# Side-chain chemistry at the interface of a nanobody and an XRE family regulator

A helical surface that mixes nonpolar side chains with histidines, carboxylates and a lysine poses a problem of both shape and charge. A binder must cover the nonpolar groups while giving the neighbouring polar ones either partners or access to water. Here that surface belongs to an XRE family transcriptional regulator from Capnocytophaga, and the binder is a nanobody (VHH).

Target sequence: MIQAHTIQVNLKPEIIAQIDDTAIAHLHIKTSENTSTLKKWMRYGSEKLTHYSFLIALSEVFSLPVEELVEVHRS

Starting nanobody: EVQLVESGGGLVQPGGSLTLSCAASGFTVSSYLMAWYRQAPGKKRELVAGINTYGKPGYADSVKGRFTISRDNAKNSVYLQMNSLRAEDTAVYYCAAFKYARSVSEKREEYWGQGTLVTVSS

A model of the two together, with the target as the first chain:
Amino acid sequence: MIQAHTIQVNLKPEIIAQIDDTAIAHLHIKTSENTSTLKKWMRYGSEKLTHYSFLIALSEVFSLPVEELVEVHRS
Amino acid sequence: EVQLVESGGGLVQPGGSLTLSCAASGFTVSSYLMAWYRQAPGKKRELVAGINTYGKPGYADSVKGRFTISRDNAKNSVYLQMNSLRAEDTAVYYCAAFKYARSVSEKREEYWGQGTLVTVSS
């Protein structure tokens, strides 16, 4: 039996800090999400920030592999 | 010294075509996220097209199917082919280069050109 209690995936603080208006504009193009929606995700948080499709979009904007964008916490 | 120099702007009639060029120096374009932005009078600057380090392009909905971004690594240049131009495409077009930091110890890089004016008028 594989036991996985809780795996929490969050964007690294230094990645979040770099998501400025320019990054939001590129994410808008990559994800088709409105820029206002993306800004709300950044300001208030959202489970969508760790959806694989979003992480791929962010990886393409930052030119960094997905594993360099996130921190993984196991409990 | 890092420079981005745009050229190719001008006056064109609706339905016409223009090619914008962005020559880069001081860095290698294939190592940066390269983008074209535009700013019309009284409006916020907006992303038009981008091309990432993997060579994958992306476009704003307003230009998709009409504009094409490309990169020539040998000439260290990025291009924007603009077809089927409309009056609403009138703007100053800027080339930009971005390199995001991997860690807090790295400095994020952001460079902008001077802009080239595109006027679409009948």

Structures and outcomes alike come from a structure prediction model, with nothing measured in the laboratory. Residues are numbered sequentially along each chain, without an antibody numbering scheme. All mutations are in the nanobody, and each variant is made from and compared with the running best, initially the starting design.

## The binding loops and the helical face

Variant 1, Lys56→Ser + Val104→Ser, ranks better than the starting design. In CDR2, Lys56 forms a salt bridge with target Glu60, whereas Ser56 hydrogen-bonds to target Lys30. In CDR3, Val104 rests against target Glu14, which the smaller serine only grazes. Removing a positive charge near Lys30 may be worth more than the salt bridge, although this pair alone cannot apportion the credit. Both mutations are carried forward.

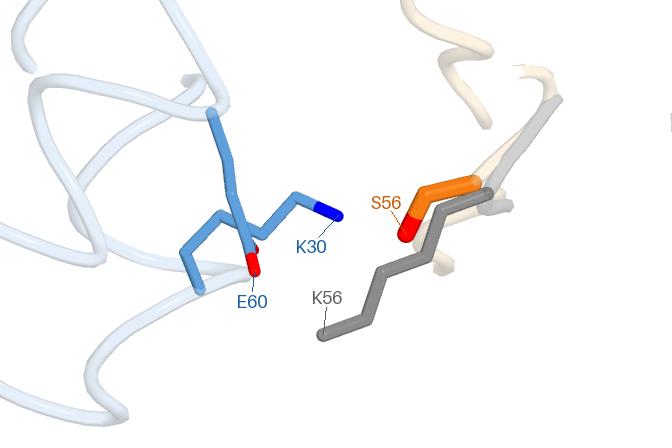
Lys56→Ser beside target Lys30 and Glu60, with the old side chain in gray, the new one in orange and target residues in blue. In every panel, a dashed line is a polar contact in that particular model; the description keeps to bonds found in a majority of the models.

Variant 2, Leu33→Phe in CDR1, gives a predicted gain. The leucine lies against target His26, and the phenylalanine covers both His26 and Val61. Binder Phe98 now also meets that histidine, binder Tyr100 hydrogen-bonds to it, and binder Arg108 bonds to the backbone of target Gln18. The broad ring plausibly fills this space better and helps seat its neighbours. This variant becomes the running best.

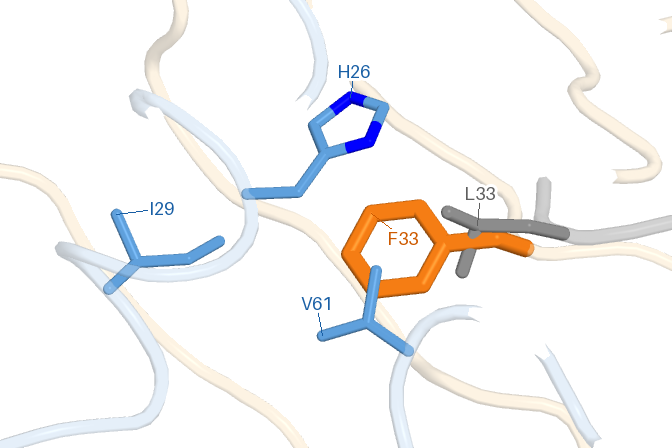
Leu33→Phe with target His26, Ile29 and Val61.

Variant 3, Gly58→Trp in CDR2, scores far below the running best. Glycine only brushes target Ile29, while tryptophan spreads over target Ala25, His28 and Ile29 and hydrogen-bonds to Thr35. The nanobody shifts, however: its framework Tyr37 loses a hydrogen bond to target His26, and its Leu47 leaves target Ala25 and His26. The indole appears to make its contacts by displacing established ones.

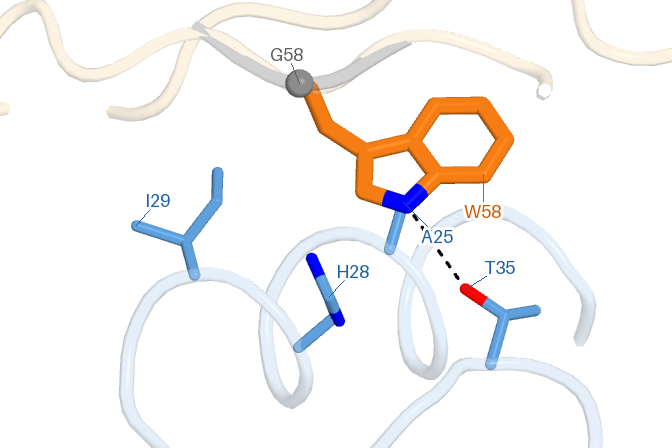
Gly58→Trp with target Ala25, His28, Ile29 and Thr35, the old binder superimposed on the new pose.

Variant 4, Ser104→Arg in CDR3, leaves the ranking essentially unchanged. Where serine hardly reaches target Glu14, arginine lies against it and forms a salt bridge. The attraction may be offset by the cost of ordering and desolvating a long, charged side chain. Ser104 is retained.

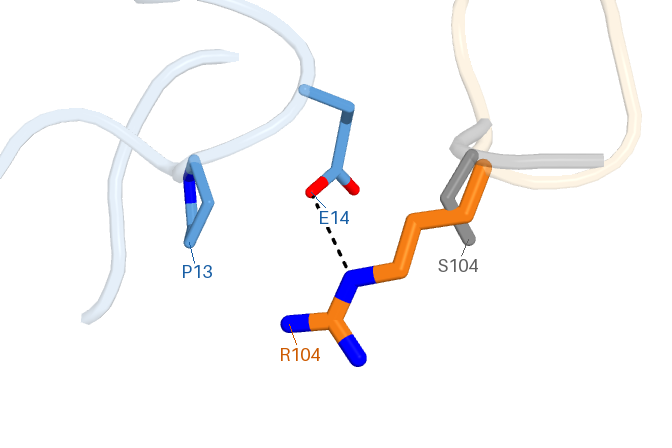
Ser104→Arg with target Pro13 and Glu14.

Variant 5, Gly58→Ala, is predicted to impair binding. The added methyl group contacts target Ile29 and Lys30, while binder Arg108 loses its packing against target Thr22. A penalty for so small an addition suggests that this part of CDR2 needs either a very close approach to the helix or the backbone freedom of glycine.

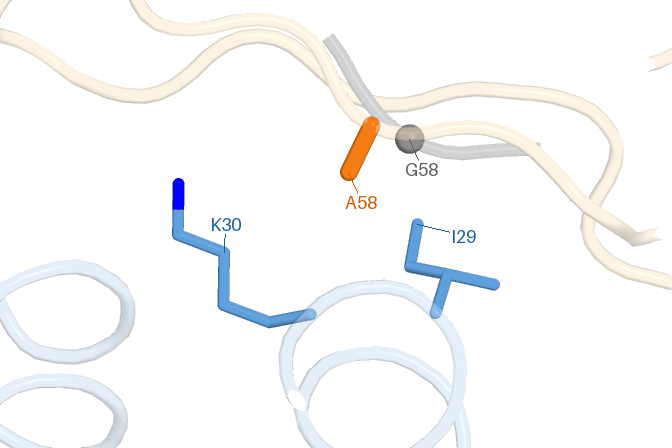
Gly58→Ala beside target Ile29 and Lys30.

Variant 6, Phe33→Thr + Pro57→Trp, brings a large predicted loss. Thr33 trades the ring's packing on target His26 and Val61 for hydrogen bonds to target Ser63 and the Val61 backbone. In CDR2, Pro57 only skims target Lys30, whereas Trp57 makes a backbone hydrogen bond with it and takes over the contacts with His26 and Val61. Binder Tyr100 loses its bond to His26. Supplying a ring from another position seems not to reproduce the original arrangement, though either mutation could be responsible.

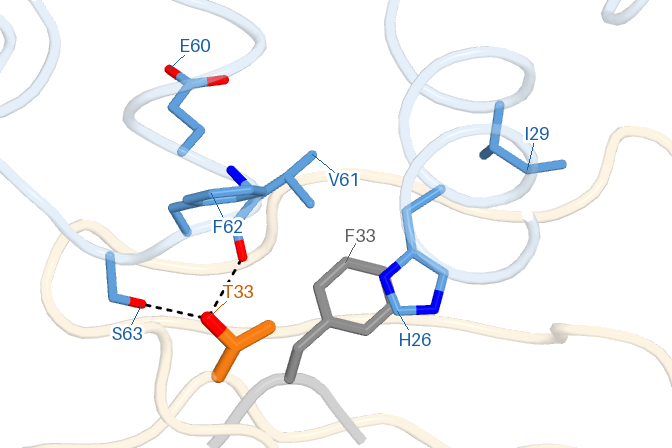
Phe33→Thr with nearby target residues, including His26, Val61 and Ser63.

Variant 7, the reversion Ser56→Lys, ranks worse. The salt bridge to target Glu60 returns and the hydrogen bond to target Lys30 disappears. This isolates one mutation of variant 1 and supports serine at position 56, probably because a small neutral group suits the vicinity of Lys30 better than a second cation.

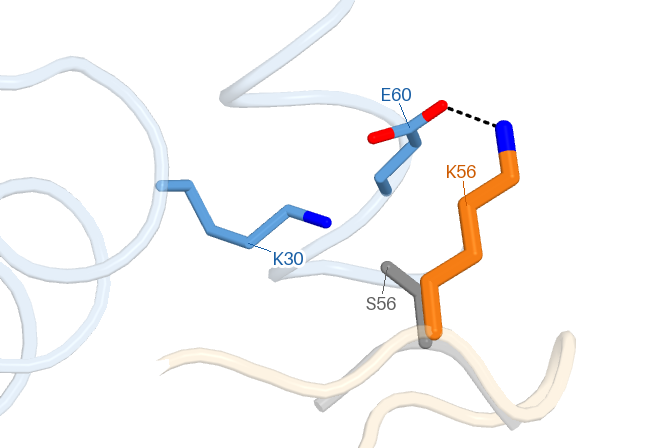
Ser56→Lys with target Lys30 and Glu60.

## The target stretch from Glu14 to Lys30 and its neighbours

Variant 8, Tyr100→Phe in CDR3, ranks far worse than the running best, which is still variant 2. The ring stays on target Ala23, Val61 and Phe62, but the hydrogen bond to target His26 and the contact with Gln18 are gone. Binder Arg102 also loses its salt bridge to target Glu68. Since only a hydroxyl is removed, its pairing with the histidine is the likeliest advantage of tyrosine.

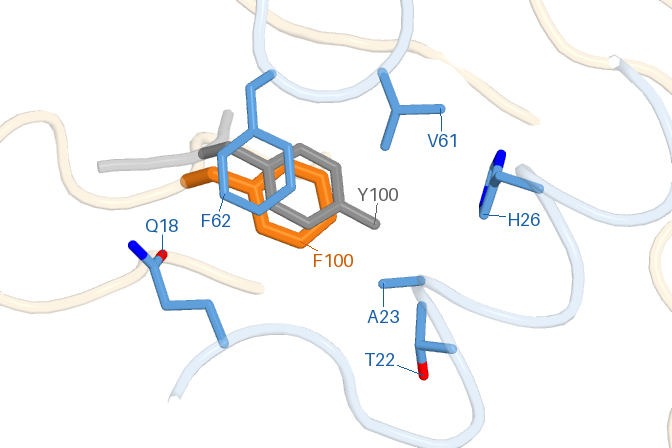
Tyr100→Phe among target Gln18, Thr22, Ala23, His26, Val61 and Phe62.

Variant 9, Thr53→Ala + Ala101→Gly, scores about level with the running best. In CDR2, alanine gives up the threonine's hydrogen bond and most of its contact with target Ser63. In CDR3, Gly101 keeps the backbone hydrogen bond to target Gln18, which needs no side chain. Neither original side chain seems essential, unless opposing effects cancel, and the pair is not adopted.

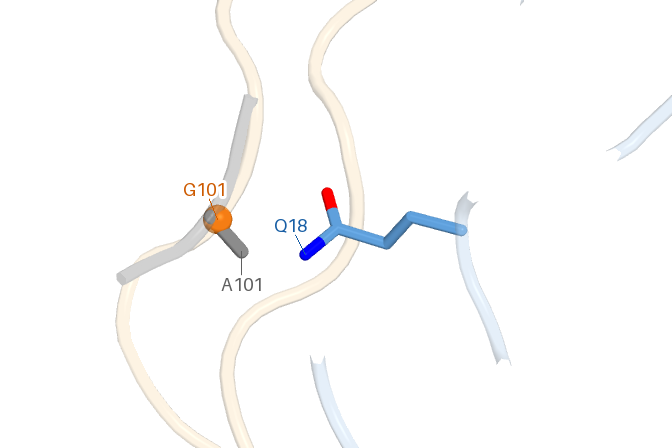
Ala101→Gly beside target Gln18.

Variant 10, Gly58→Asn, is predicted to impair binding severely. Asparagine presses on target Ile29 where glycine scarcely touches it, and binder Ser56 loses its hydrogen bond to target Lys30. A polar side chain thus fares poorly too, which points to space or backbone geometry as the constraint.

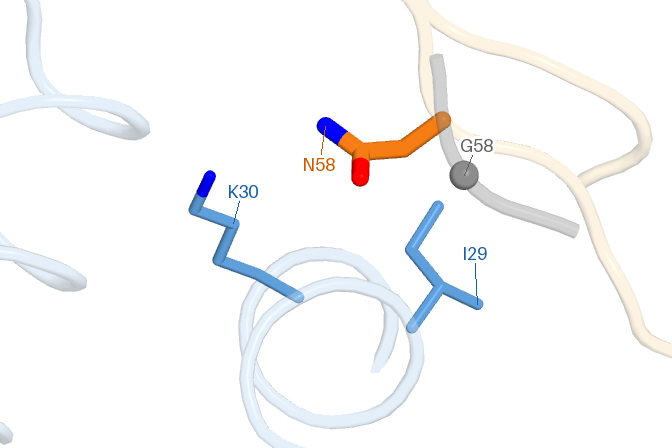
Gly58→Asn with target Ile29 and Lys30.

Variant 11, Phe33→Leu + Ala101→Gly, scores far below the running best. Leu33 still touches target His26 and Val61, and Gly101 still bonds to target Gln18. The differences lie nearby: binder Tyr100 loses its bond to His26, and binder Arg108 loses contacts with target Gln18 and Thr22. Variants 2 and 9 make the missing ring the likelier cause, perhaps through its support of CDR3, although the flexible glycine may contribute.

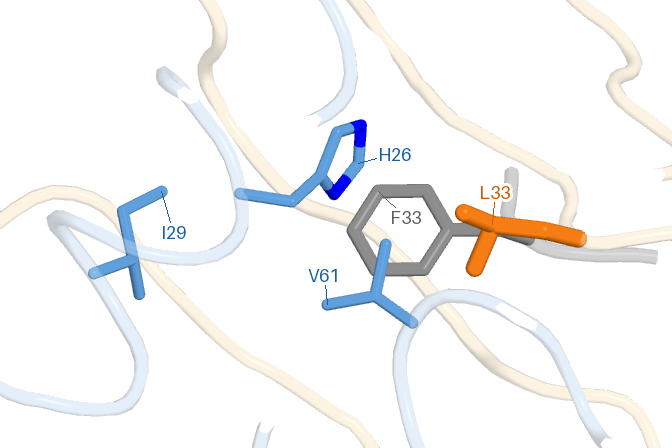
Phe33→Leu with target His26, Ile29 and Val61.

Variant 12, Arg108→Leu in CDR3, produces a large predicted loss. Arginine forms a salt bridge with target Asp20, hydrogen-bonds to the Gln18 backbone and lies along Thr22. Leucine, shorter and uncharged, makes no persistent contact with the target. This acidic spot appears to call for both reach and positive charge.

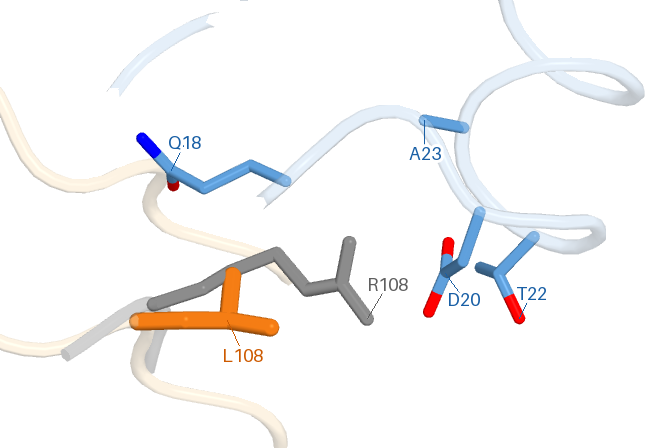
Arg108→Leu with target Gln18, Asp20, Thr22 and Ala23.

Variant 13, Ser103→Phe in CDR3, makes no appreciable difference to the ranking. Serine has only a glancing contact with target Glu14, and phenylalanine finds no steady partner. Added nonpolar surface presumably offers little when nothing buries it, and Ser103 stays.

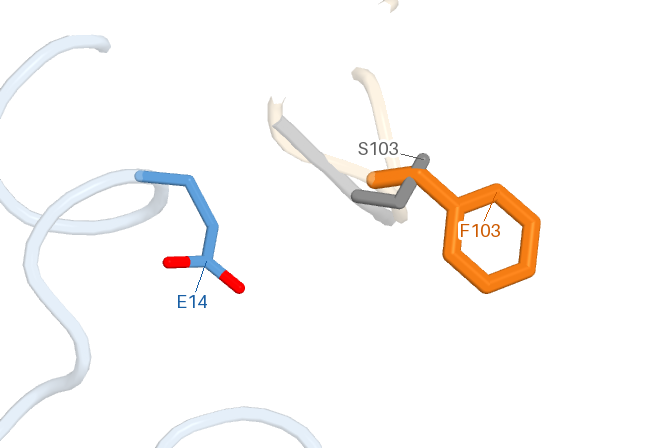
Ser103→Phe near target Glu14.

## The patch at target Lys30 and Glu60 and the adjoining face

Variant 14, Asn52→Asp in CDR2, is predicted to improve binding. Asparagine sits at the limit of contact with target Lys30 and Glu60. The similarly sized aspartate forms a salt bridge with Lys30, and binder Ser56 adds a backbone hydrogen bond to the same residue. These interactions apparently outweigh the aspartate's close contact with the like-charged Glu60. They also come with the loss of two links, from binder Arg102 to target Glu68 and from binder Arg108 to the target Gln18 backbone. Asp52 joins the running best.

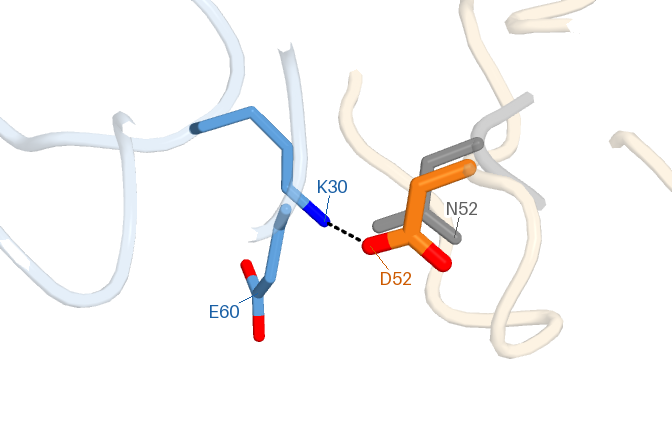
Asn52→Asp with target Lys30 and Glu60.

Variant 15, Gly58→Leu, ranks far worse than this new running best. Leucine contacts target His26, Ile29 and Lys30, much more than glycine does, but binder Phe33 loses target Val61 and binder Tyr37 loses its bond to His26. Local packing again seems to come at the expense of the surrounding interface.

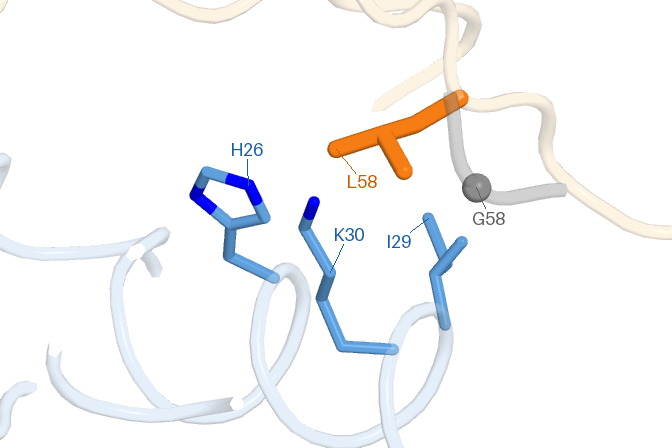
Gly58→Leu with target His26, Ile29 and Lys30.

Variant 16, Tyr100→Asn, gives a large predicted loss. Asparagine hydrogen-bonds to the backbone of target Val61 and still touches Phe62, but it lacks the tyrosine's packing on target Gln18, Ala23, His26 and Val61, as well as its bond to His26. A small polar group seems unable to stand in for a ring that spans two target helices.

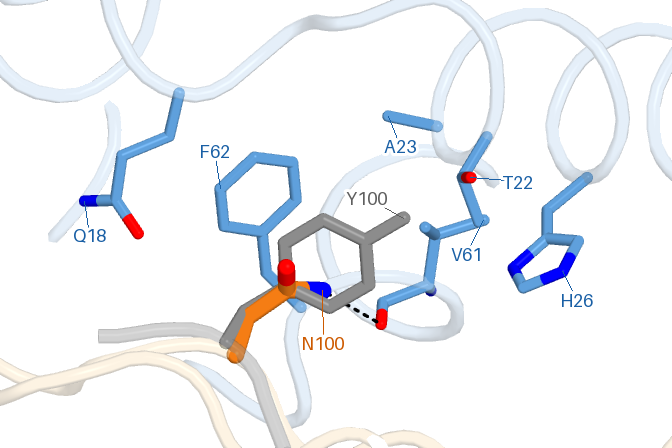
Tyr100→Asn among target Gln18, Thr22, Ala23, His26, Val61 and Phe62.

Variant 17, Tyr100→Phe, now in the presence of Asp52, scores below the running best. Phenylalanine preserves the packing on target Gln18, Ala23, Val61 and Phe62 but no longer engages His26. The salt bridge from binder Arg102 to target Glu68 returns without making up the difference. The penalty is smaller than in variant 8, yet both backgrounds favor the hydroxyl.

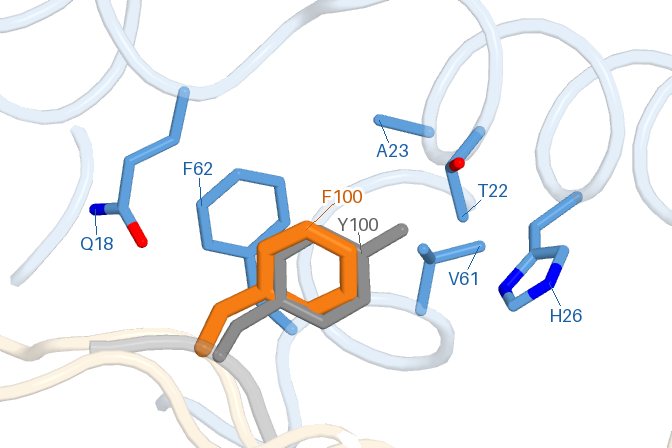
Tyr100→Phe with nearby target residues, including Ala23, His26, Val61 and Phe62.

Variant 18, Tyr54→Lys + Gly58→Phe, both in CDR2, ranks far worse. Tyr54 rests on target Glu60, whereas Lys54 places a positive charge near target Lys30. Phe58 extends well beyond glycine to target Ala25, His28, Ile29 and Thr35, and the nanobody shifts, separating binder Phe33 from target Val61 and breaking the bond from binder Tyr37 to target His26. Repulsion and crowding are both plausible causes, and this pair does not separate them.

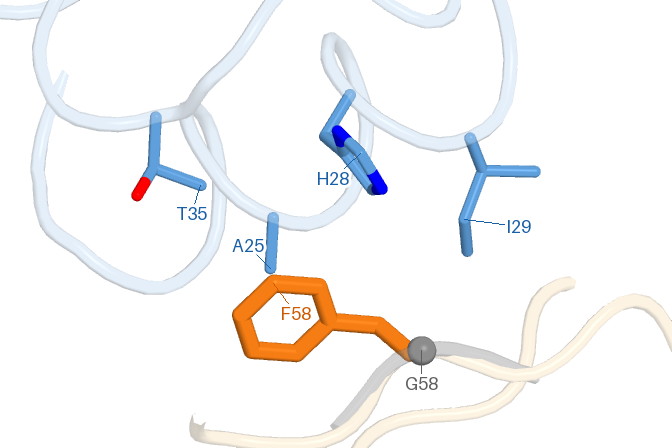
Gly58→Phe with target Ala25, His28, Ile29 and Thr35, the old binder superimposed on the new pose.

Variant 19, Arg108→Ser, is predicted to impair binding. The salt bridge to target Asp20 and the packing on Thr22 vanish, leaving a faint contact with target Gln18. Like leucine, serine supplies neither the length nor the charge of arginine, which probably accounts for the loss.

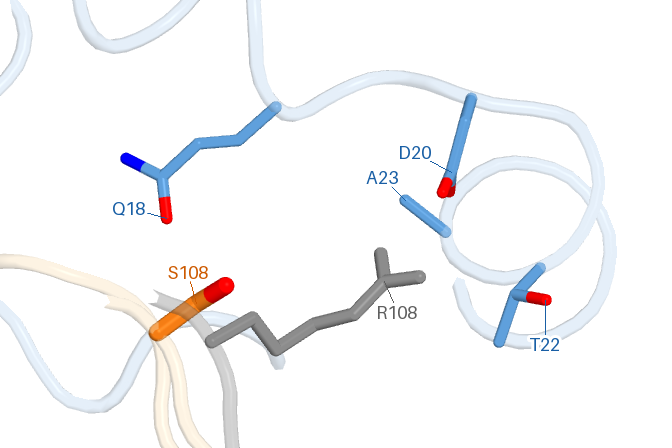
Arg108→Ser with target Gln18, Asp20, Thr22 and Ala23.

## The interface as a whole

The best design overall is variant 14, which carries Leu33→Phe + Asn52→Asp + Lys56→Ser + Val104→Ser. It ranks far better than the starting nanobody, and its interface is predicted with confidence. The first three mutations each have support from a single-mutation comparison, whereas Val104→Ser is never tested alone.

Final nanobody: EVQLVESGGGLVQPGGSLTLSCAASGFTVSSYFMAWYRQAPGKKRELVAGIDTYGSPGYADSVKGRFTISRDNAKNSVYLQMNSLRAEDTAVYYCAAFKYARSSSEKREEYWGQGTLVTVSS

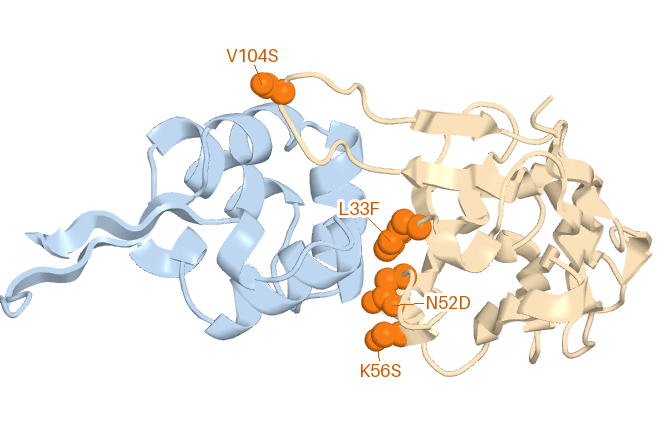
The final complex, with the target in pale blue, the binder in pale orange and side chains that differ from the start as orange spheres.

The predictions favor a binder that surrounds target His26 and Val61 with aromatic rings: phenylalanine at position 33 and tyrosine at 100, the latter supplying both broad packing and a hydrogen bond to the histidine. Binder Tyr37, Leu47 and Phe98 complete this patch in the model, although none is mutated. On either side, the target's charges are best met by arginine at 108 for target Asp20, and by aspartate at 52 with serine at 56 for target Lys30. Binder positions 53, 101, 103 and 104 appear more tolerant, on the evidence of few substitutions.

The predictions also favor glycine at position 58, where every variant bearing a side chain ranks worse despite added local contact. They argue against lysine at 56, against smaller, nonaromatic residues at 33 or 100, and against removing the hydroxyl of binder Tyr100 or the charge of binder Arg108. On this target, an extra contact or salt bridge is not by itself a predicted gain, and the favored changes are those that leave the network around target His26 intact.